Student: How does an antibody grip a site where charged loops sit among hydrophobic side chains? Covering nonpolar surface usually pays, but stripping water from a charge can be costly. The target is the iron-sulfur cluster-binding subunit of a bacterial cytochrome b/b6 complex.

Target sequence: MQASTRRTFLGYCLGAIALAGGAAATYPVFRYLAPQGESNSGSKVTFPETEIPPDGAKFFDFHGTTGVVVKTRAGGLMALSAVCTHLGCIVQWEKEKQDFLCPCHGGRFSADGSVLSGPPPKPLARLPLAVENGIVTIG

Starting antibody Fv: VH: EVQLQQSGPELVKPGASVKMSCKASGYTFTDSQMHWNKQSHGKSLEWIGYIYPKLGLTGYNHKFKGKATLTVDKSSSTAYMDVRTLTSEDSAVYYCGRYYYTGIDYWGQGTTLTVSS VL: DVLMTQTPLSLPVSLGDQASISCRSSQTLQLSDDMNLLEWYLQKPGQSPKLLIYKASNRFSGVPDRFSGSGSGTDFTLKISRVEAEDLGVYYCFQDLQLPLTFGGGTKLEIK

Tutor: We can weigh that by comparing each mutant with the reference, the best design so far. All structures and outcomes here are computed, not measured. HC and LC mark the antibody's heavy and light chain residues, unprefixed residues are the target's, and numbering runs sequentially along each chain.

Student: How would a mutant carrying HC Asp31Tyr and LC Asp96Asn fare?

Tutor: Likely far worse than the reference. HC Asp31 forms a salt bridge with Lys122, and LC Asp96 forms one with Arg126, plus a backbone hydrogen bond. The mutant drops both charges and has no reliable placement on the target. Either change could be responsible.

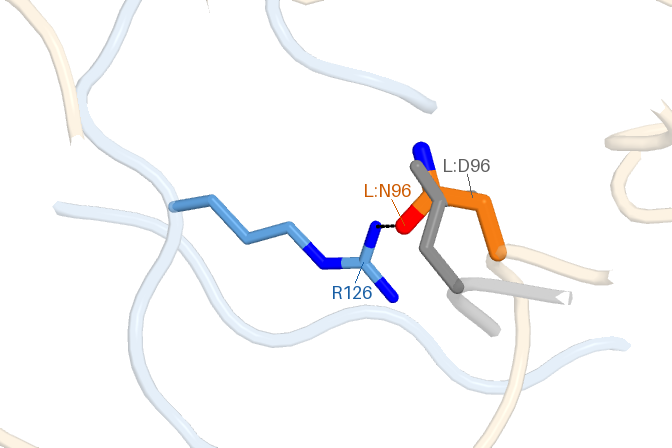
LC Asp96Asn beside Arg126, with the old side chain gray, the new one orange and the target's residues blue. Here and below, any dashes link polar atoms that lie close in one sampled model; the discussion ignores those that don't recur across predictions.

Student: Could HC Gln33Tyr with HC Tyr50Gln give a tighter hold?

Tutor: No, the predicted hold is much looser. Both original residues rest against Pro128, and HC Gln33 hydrogen-bonds to the backbone of Arg126. Swapping them leaves no convincing complex, which suggests that ring and amide are not interchangeable here.

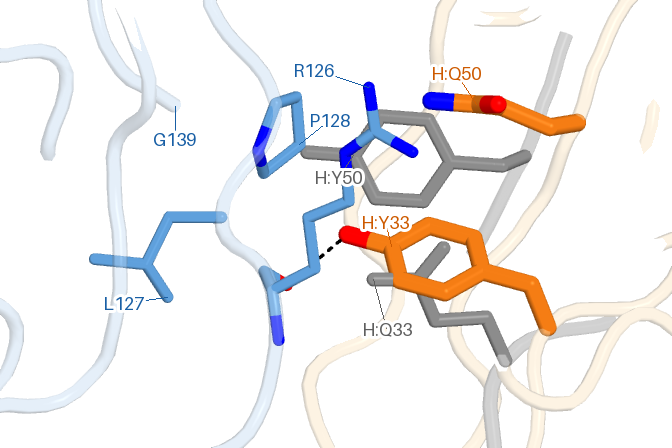
HC Gln33Tyr and HC Tyr50Gln near Arg126, Leu127, Pro128 and Gly139.

Student: Do LC Gln30His and LC Ser32His help or harm?

Tutor: They harm predicted binding badly. LC Gln30 lies against Ala74, while LC Ser32 grazes Thr72, Ala74 and Ala111. Two imidazole rings may fit poorly there, but the mutant's position is too uncertain to tell.

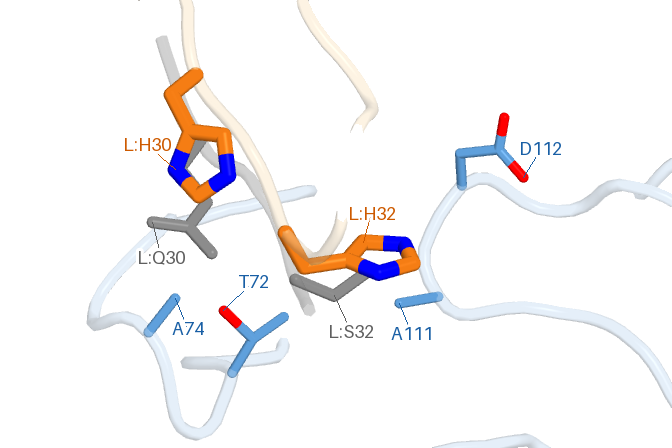
LC Gln30His and LC Ser32His near Thr72, Ala74, Ala111 and Asp112.

Student: Does HC Asp31Asn alone affect binding?

Tutor: It seems to: modelled binding weakens sharply, and no clear binding mode remains. Asparagine is about the size of aspartate but lacks the charge that pairs with Lys122. That salt bridge therefore looks important, and its loss could also explain the mutant containing HC Asp31Tyr.

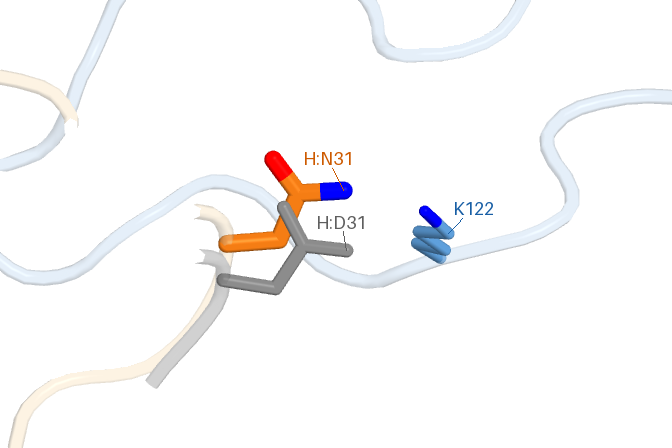
HC Asp31Asn beside Lys122.

Student: Would HC Tyr52His with LC Leu37Asp make a stronger or weaker binder?

Tutor: Much weaker, by prediction. HC Tyr52 leans on Ala125, and LC Leu37 brushes Met78 and Arg126. An aspartate near arginine might look attractive, but partly burying a carboxylate is costly without good pairing geometry. With no dependable structure for the mutant, the cause stays open.

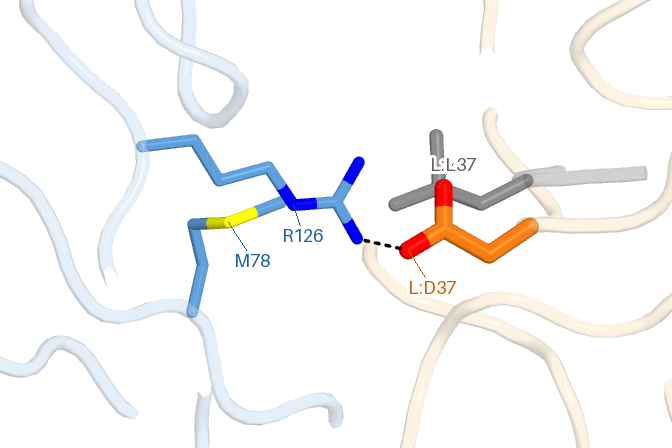
LC Leu37Asp near Met78 and Arg126.

Student: Is LC Asp33Glu with LC Leu37Ala favourable?

Tutor: No, it is predicted to be very unfavourable. LC Asp33 only skims Ala74, and LC Leu37 is similarly marginal, so their contacts do not explain why the mutant finds no settled position. Perhaps the leucine supports its own loop.

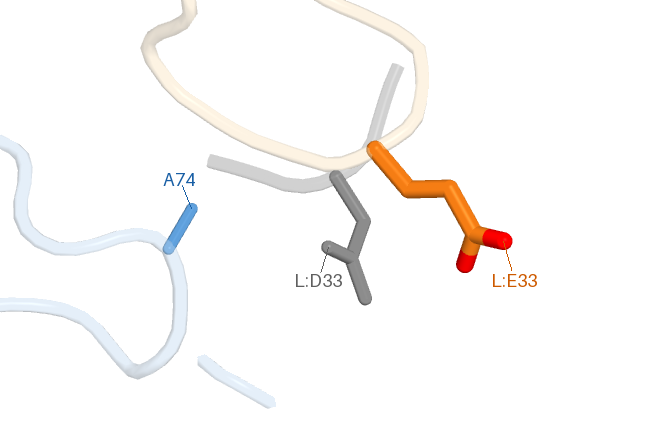
LC Asp33Glu near Ala74, with the mutant laid onto the reference's pose.

Student: How would LC Leu97Ile fare?

Tutor: Likely better than the reference, which it now replaces. The leucine makes only faint contact with Leu77 and Arg126. With isoleucine, the backbone there hydrogen-bonds to Arg126, although LC Leu99 loses contact with Ala130. Branching closer to the main chain may shift the loop into position for that bond.

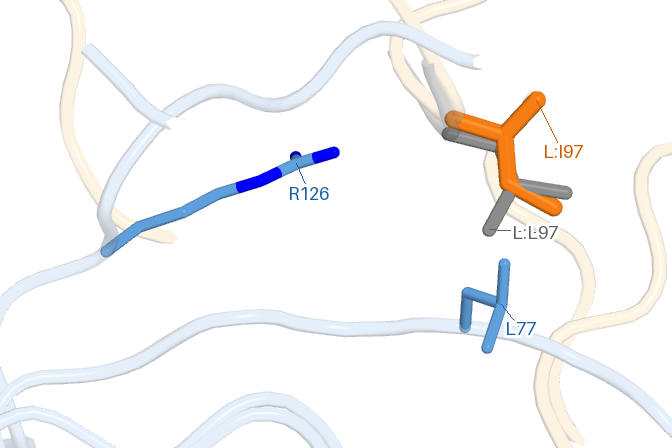
LC Leu97Ile near Leu77 and Arg126.

Student: Could HC Tyr50Leu with LC Asp96Glu tighten the hold?

Tutor: No, a looser hold is expected. LC Glu96 keeps both interactions with Arg126, but HC Leu50 hardly reaches Pro128, where the tyrosine rests. HC Gln33 also slips off Pro128, and LC Ile97 loses its hydrogen bond, though HC Tyr101 gains one to the backbone of Leu124. Poorer cover of the proline is a plausible cause, but the longer acid may contribute.

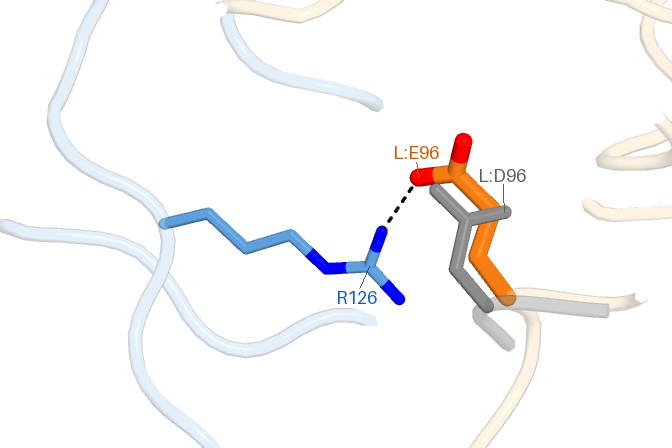
LC Asp96Glu beside Arg126.

Student: Tell me plainly whether HC Leu55Phe with HC Gly56Lys helps or harms.

Tutor: It helps predicted binding, and this mutant becomes the reference. HC Leu55 just brushes His63 and Leu127, whereas phenylalanine settles against Phe62, Ala125 and Leu127, with a backbone hydrogen bond to His63. HC position 56 stays peripheral, trading a graze of Asn40 for Ser41, Gly42 and His63. Elsewhere, HC Leu57 meets Gly139 and LC Leu99 regains Ala130, while HC Tyr100 leaves Pro123. A ring covering a hydrophobic patch is an appealing explanation, though the two changes arrive together.

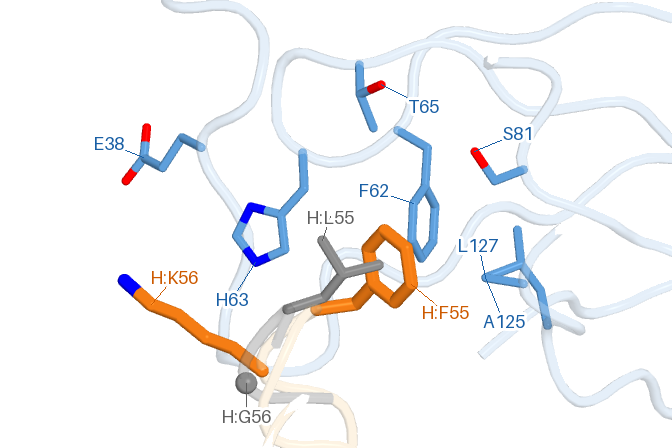
HC Leu55Phe and HC Gly56Lys near Phe62, His63, Ala125 and Leu127.

Student: Does HC Lys56Gly with LC Gln98Leu affect binding?

Tutor: It doesn't appear to in the predictions, so the reference stays. HC Gly56 has no lasting target contact, and LC Leu98 keeps the glutamine's contact with Leu129 while adding Ala130. HC Leu57 and HC Tyr100 regain His63 and Pro123, respectively. The lysine seems dispensable, unless the two changes offset each other.

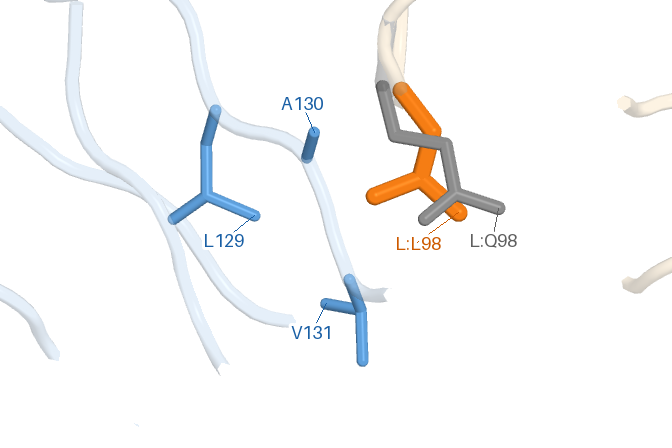
LC Gln98Leu near Leu129, Ala130 and Val131.

Student: With HC Tyr50Phe and HC Phe55Ser, is the binder stronger or weaker?

Tutor: Far weaker, as modelled. HC Phe50 still sits on Pro128. HC Ser55 keeps the backbone bond to His63 and lies against that residue, but gives up Phe62, Ala125 and Leu127. A small polar side chain probably cannot cover that patch, although the missing tyrosine hydroxyl may also matter.

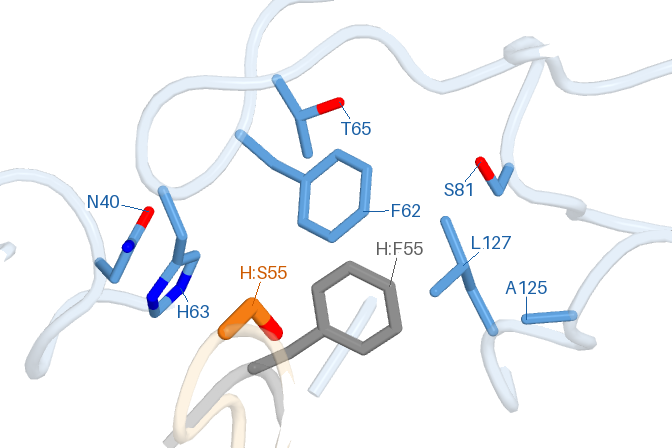
HC Phe55Ser near Phe62, His63, Ala125 and Leu127.

Student: Would you call HC Ser32Asp with LC Asp96Val favourable?

Tutor: Yes, it is predicted to be favourable, and both changes join the reference. HC position 32 has no persistent target contact before or after. LC Val96 keeps the backbone hydrogen bond to Arg126 but loses the salt bridge, and HC Tyr99 lets go of Arg126 too. These contacts don't explain the gain, but they suggest that this salt bridge is expendable here.

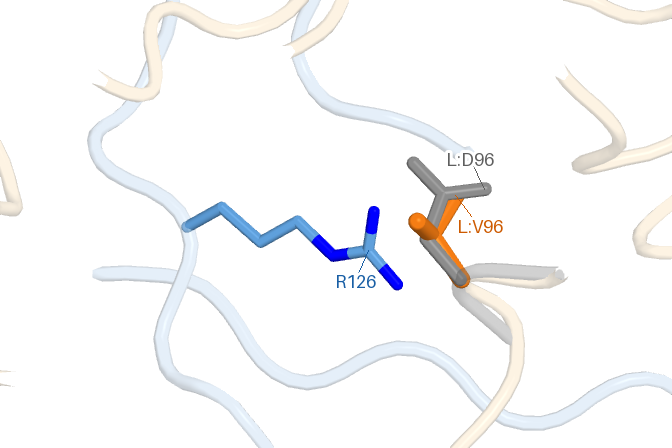
LC Asp96Val beside Arg126.

Student: Were the binder to carry HC Phe55Met and LC Ser32Gly, how would it fare?

Tutor: Likely worse than the reference, in which HC Phe55 now touches Phe62, Thr65, Ser81, Ala125 and Leu127. Methionine retains only Phe62 and Leu127, while LC Gly32 loses the serine's contact with Thr72 and merely skims Ala74. Nearby contacts shift both ways: HC Tyr52 gains Ala125, for example, but HC Thr58 loses a backbone hydrogen bond to Lys44. A flexible chain may cover the patch less well than a flat ring, and glycine may loosen its loop.

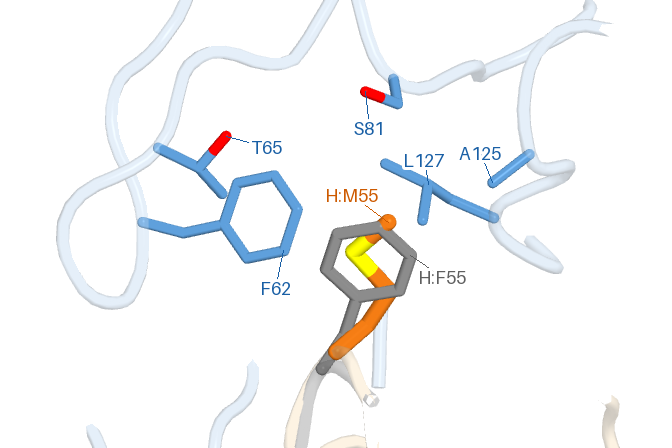
HC Phe55Met among Phe62, Thr65, Ser81, Ala125 and Leu127.

Student: Could HC Tyr50Gln with HC Lys56Ser give a tighter hold?

Tutor: No, the computed hold is far looser. HC Tyr50 covers Pro128 and Gly139, whereas glutamine scarcely meets Pro128. HC Ser56 loses the lysine's faint contacts. Despite some new contacts nearby, HC Gln33 leaves Pro128, and HC Phe55 leaves Ala125 and Leu127. The tyrosine may help seat its neighbours, though its effect is not isolated.

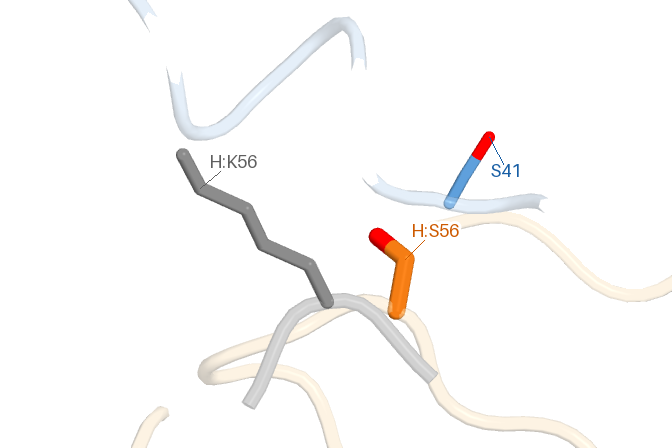
HC Lys56Ser near Ser41.

Student: Do HC Phe55Tyr and HC Thr58Trp help or harm?

Tutor: Neither, really: predicted binding is similar, and the reference stands. Tyrosine covers the same patch as phenylalanine, HC Trp58 preserves the backbone bond to Lys44, and HC Leu57 gains Leu127. This fits a patch that accepts either ring, and a main-chain bond that depends little on the side chain.

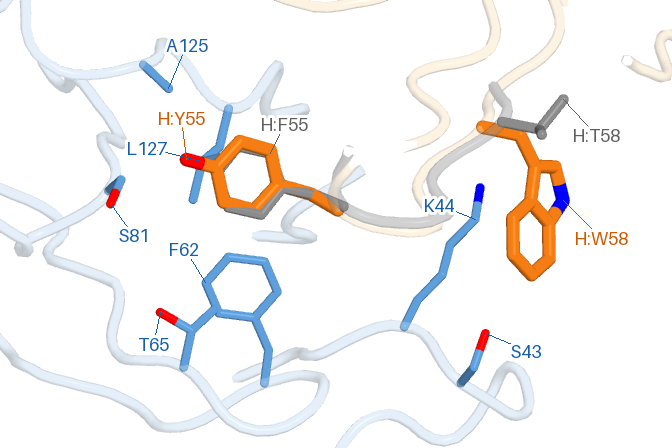
HC Phe55Tyr and HC Thr58Trp near Lys44, Phe62, Thr65, Ser81, Ala125 and Leu127.

Student: Does HC Phe55Ser with LC Gln98Trp affect binding?

Tutor: It seems to: predicted binding weakens greatly, and the mutant cannot be placed with confidence. Serine again removes the ring from the patch around Phe62, while bulky tryptophan replaces a glutamine that only grazes Leu129 and Val131. Both mutants with HC Ser55 fare badly, but crowding by the tryptophan is also possible.

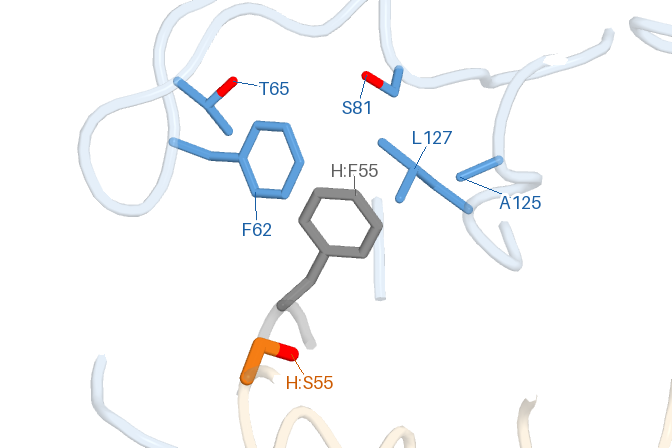
HC Phe55Ser near Phe62, Thr65, Ser81, Ala125 and Leu127, with the mutant laid onto the reference's pose.

Student: Which design comes out best overall?

Tutor: The one carrying HC Ser32Asp, HC Leu55Phe, HC Gly56Lys, LC Asp96Val and LC Leu97Ile. It is predicted to bind far better than the starting design, with a confidently modelled interface.

Its sequence: VH: EVQLQQSGPELVKPGASVKMSCKASGYTFTDDQMHWNKQSHGKSLEWIGYIYPKFKLTGYNHKFKGKATLTVDKSSSTAYMDVRTLTSEDSAVYYCGRYYYTGIDYWGQGTTLTVSS VL: DVLMTQTPLSLPVSLGDQASISCRSSQTLQLSDDMNLLEWYLQKPGQSPKLLIYKASNRFSGVPDRFSGSGSGTDFTLKISRVEAEDLGVYYCFQVIQLPLTFGGGTKLEIK

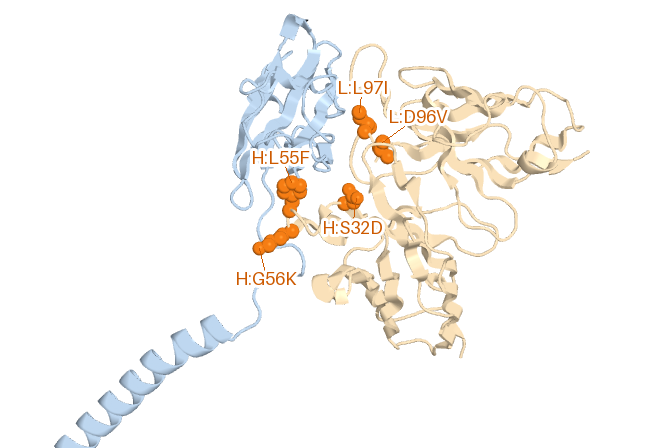
The whole final complex, with the target pale blue, the binder pale orange and side chains that differ from the start as orange spheres.

Student: So what does this target want from a binder?

Tutor: The predictions favour a negative charge at HC position 31 facing Lys122, and phenylalanine or tyrosine at HC position 55 over Phe62, Ala125 and Leu127. They also favour keeping HC Tyr50 and HC Gln33 against Pro128. The nonpolar LC Leu31 lies against Leu77 and Met78, LC Leu99 runs along Pro128 to Ala130, and LC Lys55 pairs with Asp112, though no mutant tests these three.

Near Arg126, the branched LC Val96 and LC Ile97 suit the models. The valine bonds through its backbone without needing a charge, while the isoleucine's earlier hydrogen bond does not persist in the final design.

The clearest thing to avoid is neutralising HC Asp31. On the less certain evidence of paired changes, the predictions also disfavour losing the ring at HC position 50 or 55, or replacing LC Leu37 or LC Ser32.